Mutations in an antibody Fv modelled against a bacterial DUF4248 domain

The starting design was an antibody Fv with its VH chain against two helices of a bacterial DUF4248 domain-containing protein and its VL chain mainly over the intervening loop. All structures and binding effects described here were computed, not measured.

Target: MEMRTYTKSELARLYFPMLDADLAMRKLRRWIKQNPALDEALSLCHVSKNADFYSRKQVSLIVEYFDEP

Starting design: VH: EVQLQESGAELMKPGASVKISCKATGYTPTVYIDEWIKQRPGHSLEWIGEILVLFNVKYYNEKVKGKVTFTADASSNTAYMQLSSLTSEDSAVYYCARRSLDDHYWGQGTTLTVSS VL: DIELTQSPATLSVTPGDSVSLSCRASQSIEDSLHWYQQKSHESPRLLIKYADELESGIPSRFSGSGSGTDFTLSINSVETEDFGVYFCQQKFDWPETFGGGTKLDIK

Here is the predicted structure of the unmutated complex.
């Protein structure tokens, strides 16, 4: 996959292509929350408090942790 | 309280390599990032990159690709930055910093002088 | 790379004055703008994170505002210990970048 910024819905749909955007985002968020160290690491990237996207650093970390979709 | 102690000043010749250390003492959080920042005289701060130690994930500024290598030894709580193929443009103060959810600490800086 | 432009380059004030320092981003960085203070011969110190969140241990005379591209650091009633250089930093996108700095000098 291309290593770039993704909206949260874009990235979630890559991992869960059979779900609509809202369900996919909630599922990806649940995966992250089930891994507290990953959740904490993503917050340390300091993107923005209410971003609707993942930065390139955050995407690379998610892909490293969950593998490519 | 965390303290970051960097290795001492270095005087190097062009073409050499140097390895700067950053040892943390005090409480160590489970998740943290060790950052490296360059500051040349008369210039602003420049982000070199960072390492997310728990996951061994490294981020480098493209400007330093091939020049800089990060490593970390979690058991000794020490981060390392190696610079290779030194030029006069590498003369600067190099800071390490540690970022966690609650804290952001800086080392005292390591002055690197590269002269021919 | 996202450029941060700080102004003014130097600001000369008397203790007790209130000042505002500007940082402008070349594109929107939302609230991912962080302010640092660097005194002579010292390492930088984080003052403000996410544009407006005061770091623990930083005096309340410091405050931050802005979002998008225009950001301001305000110091209400400058004290002698506040003189030094102030940098803004964005962490919105890789690579992280810093502004050129604003030097706060005694008049």
């Amino acid at each position: 996959m291309e290593m770039r910024t993704y909206t949260k819905s874009e990235l979630a749909r890559l991992y869960f292509p059979m779900l609509d955007a809202d369900l996919a985002m909630r599922k990806l968020r649940r995966w992250i929350k089930q891994n507290p160290a990953l959740d904490e690491a993503l917050s340390l990237c300091h993107v923005s408090k209410n971003a609707d996207f993942y930065s390139r650093k955050q995407v690379s970390l998610i892909v490293e942790y969950f593998d490519e979709p | 309280e965390v303290q970051l102690q960097e290795s001492g000043a270095e005087l190097m010749k062009p073409g050499a390599s140097v390895k700067i250390s950053c040892k943390a003492t005090g409480y160590t959080p489970t998740v943290y990032i060790d950052e490296w920042i360059k500051q040349r005289p008369g210039h602003s701060l420049e982000w070199i990159g960072e390492i997310l130690v728990l996951f061994n994930v490294k981020y480098y500024n493209e400007k330093v690709k091939g020049k800089v290598t990060f490593t970390a030894d979690a058991s000794s709580n020490t981060a390392y930055m190696q610079l290779s193929s030194l030029t006069s443009e590498d003369s600067a103060v190099y800071y390490c910093a540690r970022r966690s959810l609650d804290d952001h600490y800086w080392g005292q800086g390591t002055t690197l002088t590269v002269s021919s | 790379d996202i450029e941060l432009t700080q102004s003014p380059a130097t600001l000369s004030v008397t203790p007790g004055d209130s000042v505002s320092l500007s940082c402008r981003a070349s594109q929107s960085i939302e609230d991912s703008l962080h302010w640092y203070q660097q005194k002579s011969h010292e390492s930088p110190r984080l003052l403000i994170k996410y544009a407006d969140e005061l770091e623990s241990g930083i005096p309340s005379r410091f405050s931050g505002s802005g979002s998008g591209t225009d950001f301001t650091l305000s110091i209400n009633s400058v004290e002698t210990e506040d003189f030094g250089v102030y940098f803004c930093q964005q962490k919105f996108d890789w690579p992280e970048t810093f502004g050129g700095g604003t030097k706060l000098d005694i008049k």

Numbering runs sequentially along each chain; binder residues carry VH or VL, and all others belong to the target. VH covered a largely nonpolar patch including A37, A41, L44, L61 and Y65, while VL met H46 to K49 and F53. Binder carboxylates paired with K49, R56 and K57. This Fv was the initial working design.

Candidate 1 combined I to L at VH position 33, L to T at VH 101 and W to Y at VL 94. The old residues touched, respectively, L44; E40, S43 and L44; and R56 and K57. The set was of note for impairing predicted binding. VH T101 hydrogen-bonded to E40 and VL Y94 lay against H46 and K57, but both VH positions largely released L44, a plausible cost.

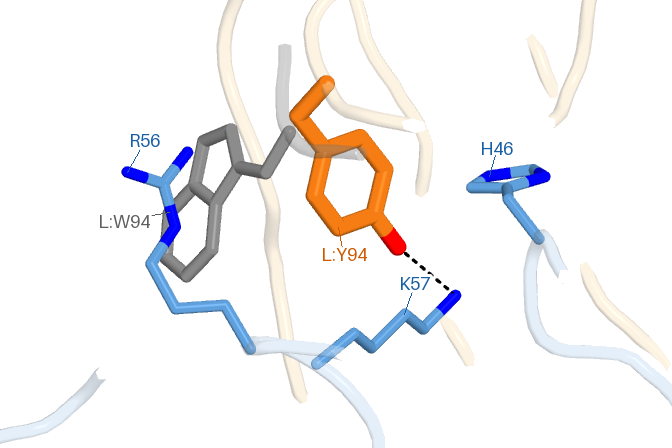
W to Y at VL 94 beside H46, R56 and K57, with the old side chain gray, the new one orange and target residues blue. Throughout, dashed lines are the polar contacts of just the one model drawn; some don't hold up in repeat predictions, and the text doesn't count them.

Candidate 2 changed Y to N at VH position 32, which only grazed L44. This seemed to hurt modelled binding severely. The asparagine also grazed L44, while VH E50 and VH Y59 lost contacts with K57. The tyrosine may have supported its loop, but local contacts did not explain the result.

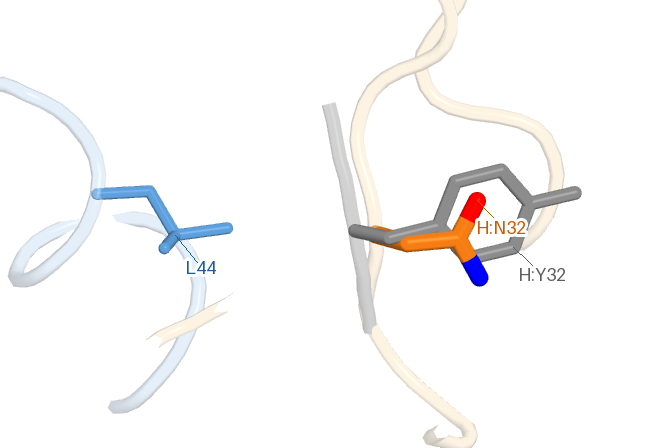
Y to N at VH 32, with L44.

Candidate 3 changed I to D at VH position 33 (on L44), L to F at VH 54 (marginally near A37) and Y to R at VL 50 (on H46, S48 and K49). It was predicted to hold the target far more loosely than the working design. No reliable pose emerged. Aspartate beside L44 or arginine near K49 could each have been unfavorable.

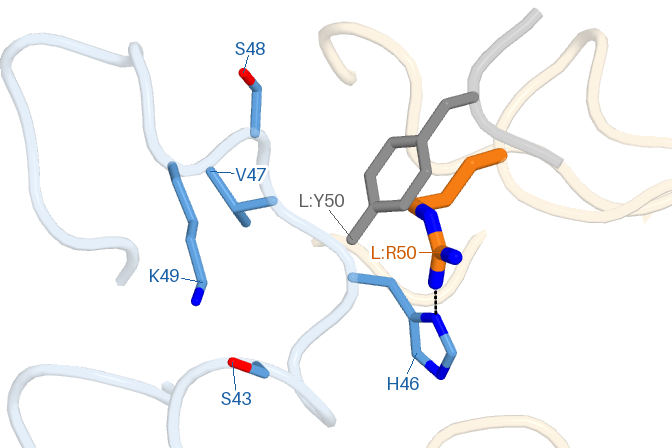
Y to R at VL 50, with S43 and H46 to K49.

Candidate 4 changed Y to M at VH position 59, whose tyrosine lay on K57 and hydrogen-bonded to its backbone and to S60. Modelling suggested poorer binding. Methionine kept no consistent contact, so losing touch with this helix was a likely cause.

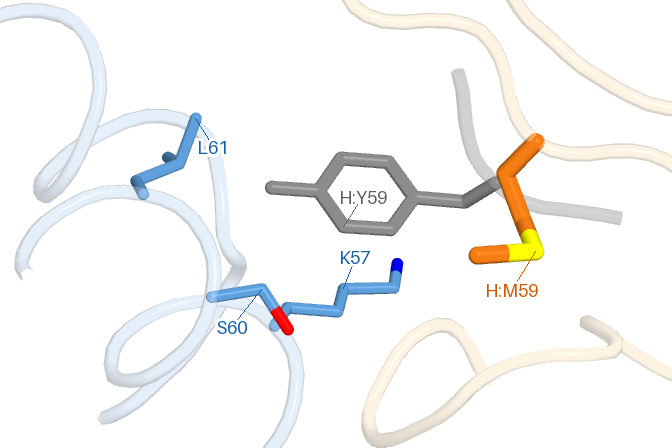
Y to M at VH 59, with K57, S60 and L61.

Candidate 5 changed that tyrosine, Y to D at VH position 59, along with L to M at VH 101 (on E40, S43 and L44) and F to Y at VL 92 (on F53). Together they left predicted binding essentially unmoved. VH D59 stayed against K57, perhaps through opposite charge, and the similarly greasy VH M101 kept all the leucine's partners. VL Y92 merely brushed V47. The working design was retained.

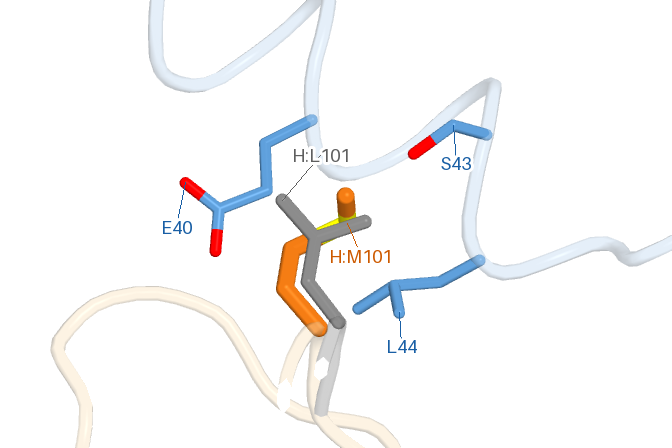
L to M at VH 101, with E40, S43 and L44.

Candidate 6 changed L to F at VH position 101 (on E40, S43 and L44), Y to I at VL 50 (on H46, S48 and K49) and W to H at VL 94 (on R56 and K57). The combination seemed very harmful to modelled binding. The complex could not be placed with confidence, leaving no contacts from which to judge the cause.

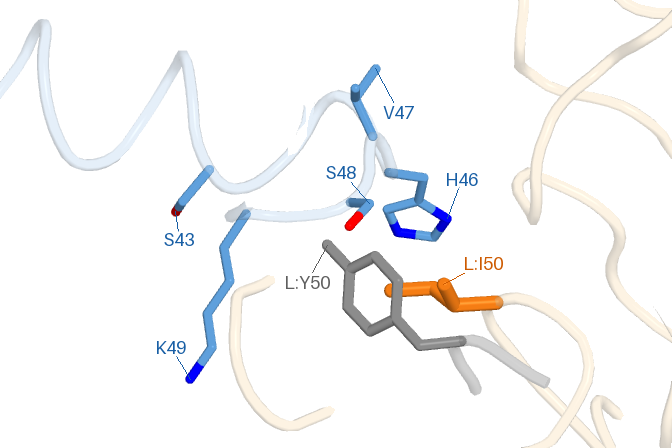
Y to I at VL 50, with S43 and H46 to K49.

Candidate 7 changed V to A at VH position 31 (on A37, E40 and A41), K to G at VL 91 (on H46) and F to D at VL 92 (on F53). Its expected grip was looser than the working design's. The pose shifted, and VL D92 formed a salt bridge with R56, but VH A31 kept only E40, and VH L52 and VH F55 lost nonpolar contacts. The new charge pair apparently could not offset the lost packing.

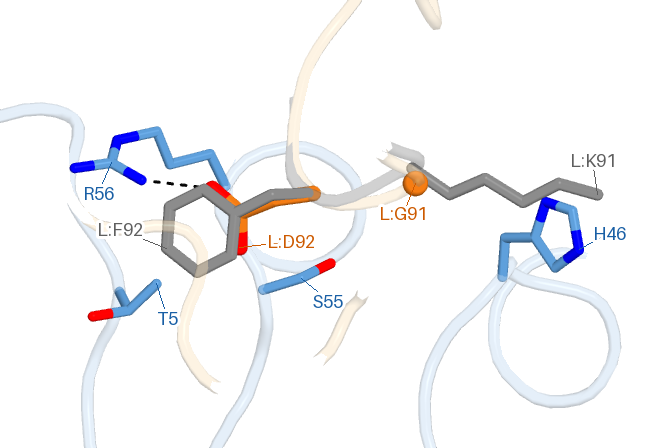
F to D at VL 92 and K to G at VL 91, with T5, H46, S55 and R56, the old binder overlaid on the new pose.

Candidate 8 changed L to D at VH position 52, which rested on A41 and L61. The calculation suggested much poorer binding. No dependable pose was found, probably because burying a carboxylate against nonpolar side chains strips its water without supplying a partner.

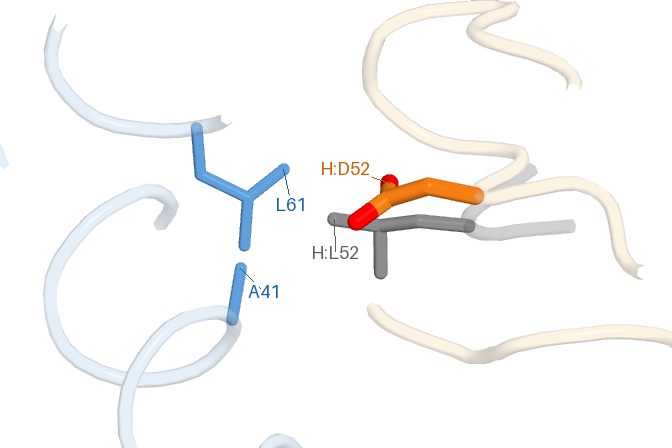
L to D at VH 52, with A41 and L61.

Candidate 9 changed L to I at VH position 101 (on E40, S43 and L44), S to G at VL 32 (hydrogen-bonded to the H46 and V47 backbone) and Y to W at VL 50 (on H46, S48 and K49). The set stood out for greatly impairing predicted binding. VH I101 reached only E40, VL G32 lost the hydrogen bonds, and VL W50 lay on H46 and V47. Weakened contact with both helix and loop may have added up.

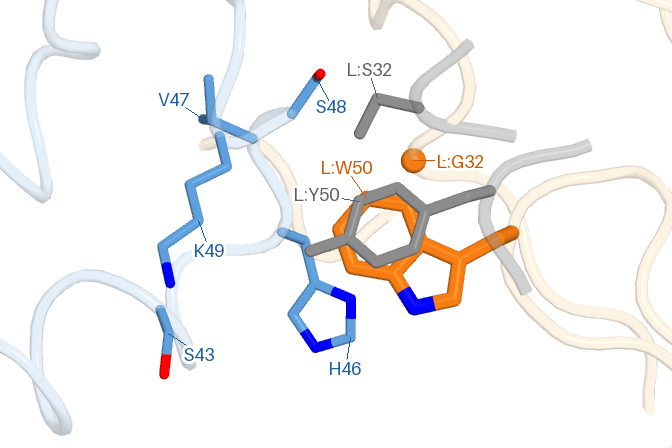
Y to W at VL 50 and S to G at VL 32, with S43 and H46 to K49.

Candidate 10 changed D to Y at VL position 31, Y to E at VL 50 and D to Y at VL 52. All three had contacted K49, VL D52 through a salt bridge. These mutations seemed to hurt modelled binding. VL E50 hydrogen-bonded to H46, but neither new tyrosine settled on the target, and releasing K49 may have contributed.

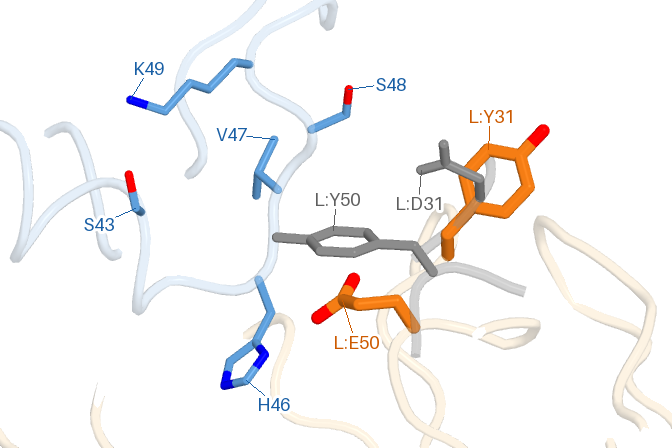
Y to E at VL 50 and D to Y at VL 31, with S43 and H46 to K49.

Candidate 11 changed V to L at VH position 57 (just reaching L61 and E64), D to E at VL 31 (on S48 and the K49 backbone) and E to D at VL 96 (paired with K57). It was predicted to hold the target more tightly than the working design, and replaced it with all three mutations. VH L57 packed against L61 and E64, VL E31 stayed on S48, and VL D96 kept the salt bridge. The leucine's longer reach was a plausible, though unisolated, source of the gain.

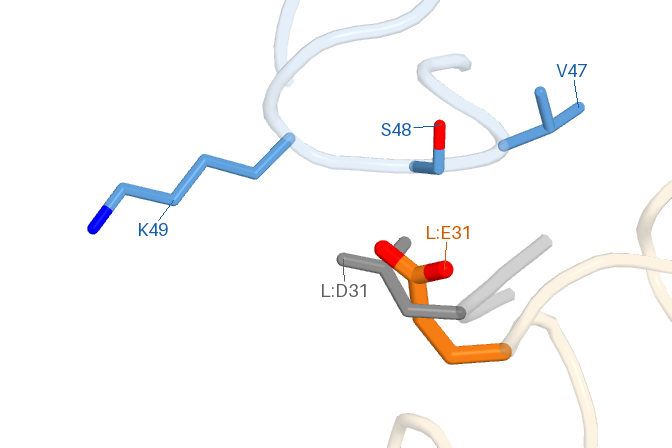
D to E at VL 31, with V47, S48 and K49.

Candidate 12 changed S to M at VH position 100, at the fringe of L44. Modelling suggested unchanged binding, and the mutation was not kept. Methionine came no more firmly into contact, so its extra bulk probably went unused.

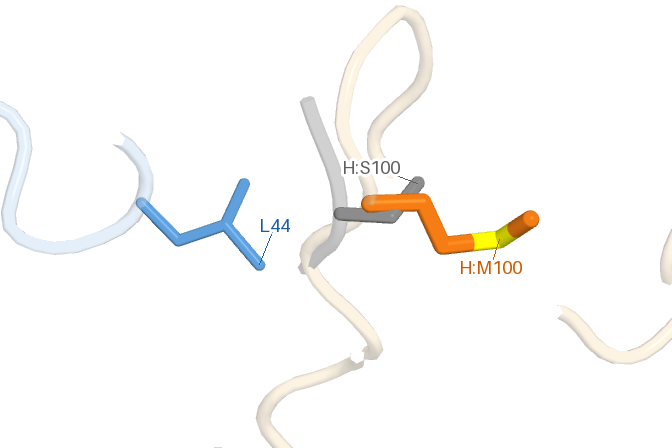
S to M at VH 100, with L44.

Candidate 13 changed I to R at VH position 33, which packed on L44. This mutation impaired predicted binding. The pose moved, and arginine only skimmed A41, L44 and C45. A long, charged side chain presumably suited this nonpolar spot poorly.

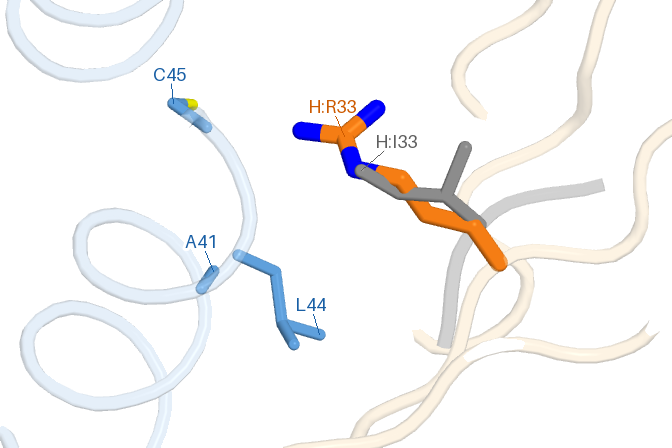
I to R at VH 33, with A41, L44 and C45.

Candidate 14 changed F to Y at VH position 55, whose ring contacted A37, L38, A41, L61 and Y65. The added hydroxyl seemed to hurt modelled binding. Tyrosine hydrogen-bonded to the L38 backbone but packed only on L61 and Y65, suggesting that accommodating a polar group cost nonpolar contact.

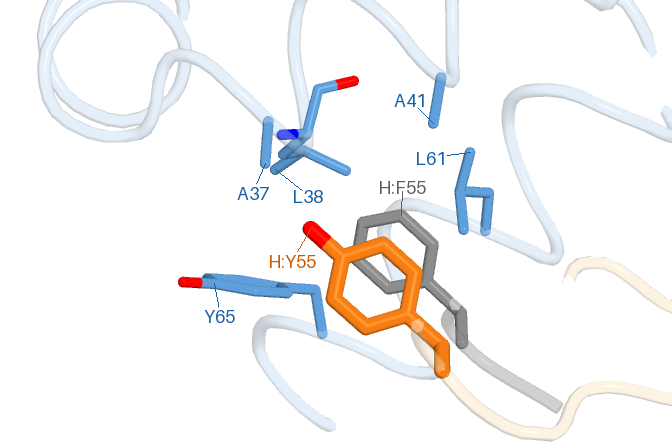
F to Y at VH 55, with A37, L38, A41, L61 and Y65.

Candidate 15 changed F to P at VL position 92, by then resting on V47 and F53. Its computed hold was far looser than the working design's. Proline retained F53, but VL residues 30 to 32 lost contacts with V47 and S48. Its rigid backbone may have disturbed the neighboring loop.

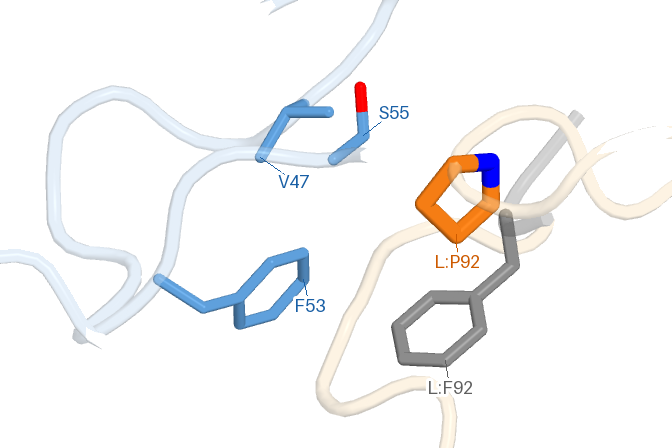
F to P at VL 92, with V47, F53 and S55.

Candidate 16 changed E to Y at VL position 30, which hydrogen-bonded to S48. The calculation suggested better binding, and this became the working design. The ring packed on V47 and F53, and VL E31 gained a backbone hydrogen bond with V47. Covering these nonpolar residues likely outweighed the losses, which included the salt bridge from VH E50 to K57.

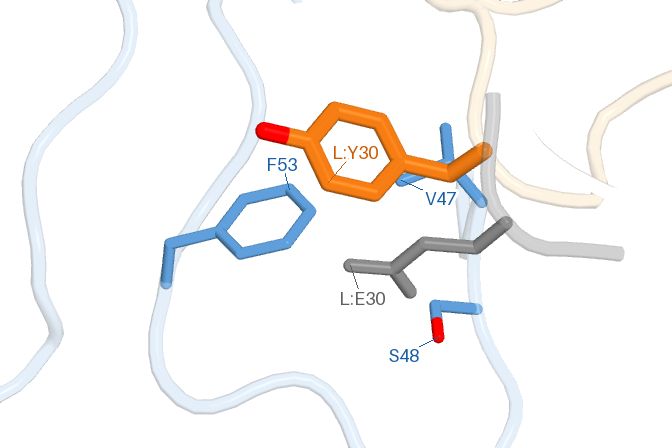
E to Y at VL 30, with V47, S48 and F53.

Candidate 17 changed S to A at VL position 32, now lying against V47. This did not move predicted binding and was not adopted. Alanine kept that contact and added a backbone hydrogen bond, so the hydroxyl appeared dispensable in this setting.

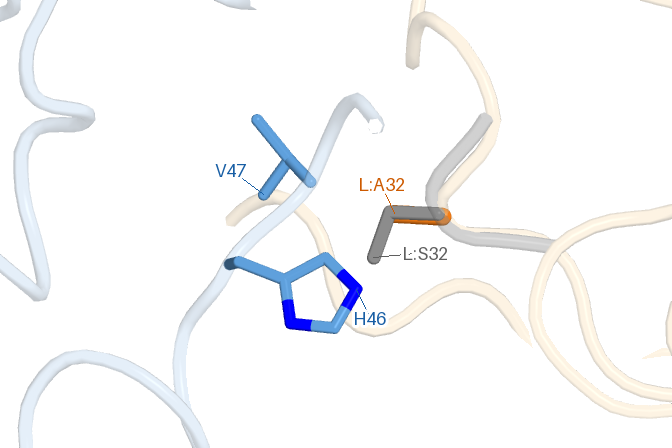
S to A at VL 32, with H46 and V47.

Candidate 18 changed L to I at VH position 54 (marginally near A37), H to E at VH 104 (without consistent contact) and K to V at VL 91 (hydrogen-bonded through its backbone to K57). The set seemed not to matter for modelled binding and was set aside. Each position kept its role, probably because none relied much on its side chain for contact.

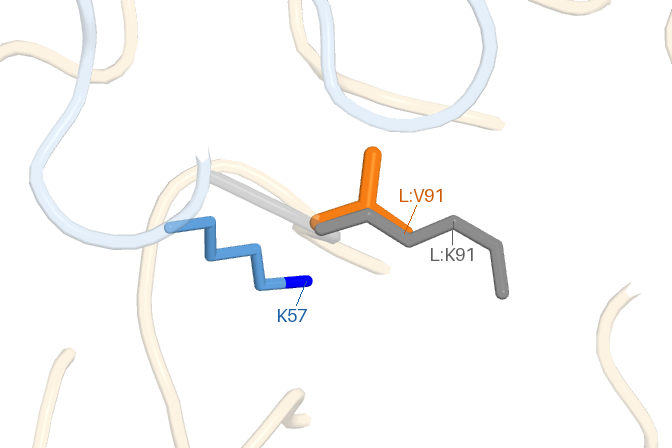
K to V at VL 91, with K57.

The best design overall was candidate 16, carrying V to L at VH 57, E to Y at VL 30, D to E at VL 31 and E to D at VL 96. It was predicted to bind better than the start, with moderate confidence in its interface.

Final design: VH: EVQLQESGAELMKPGASVKISCKATGYTPTVYIDEWIKQRPGHSLEWIGEILVLFNLKYYNEKVKGKVTFTADASSNTAYMQLSSLTSEDSAVYYCARRSLDDHYWGQGTTLTVSS VL: DIELTQSPATLSVTPGDSVSLSCRASQSIYESLHWYQQKSHESPRLLIKYADELESGIPSRFSGSGSGTDFTLSINSVETEDFGVYFCQQKFDWPDTFGGGTKLDIK

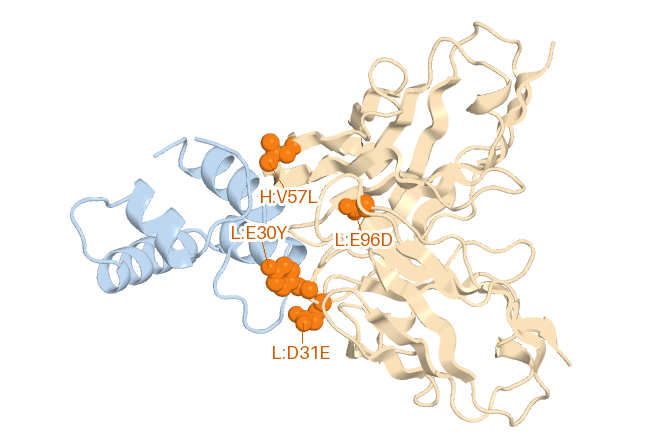
The final complex, with the target pale blue, the binder pale orange and side chains differing from the start as orange spheres.

The predictions favored nonpolar cover for the target's helices: aliphatic side chains at VH 33 and 52, phenylalanine at VH 55 and, on evidence from combined mutations, valine at VH 31, leucine at VH 57 and leucine or methionine at VH 101. On the loop, they favored tyrosine at VL 30 over V47 and F53, with serine or alanine at VL 32. Carboxylates at VL 93 and 96 remained paired with R56 and K57, whereas the VH E50 salt bridge was expendable. They argued against charge at VH 33 or 52, a hydroxyl at VH 55, asparagine at VH 32, methionine at VH 59 and proline at VL 92. Every replacement of VL Y50 also fared worse, though always alongside other mutations.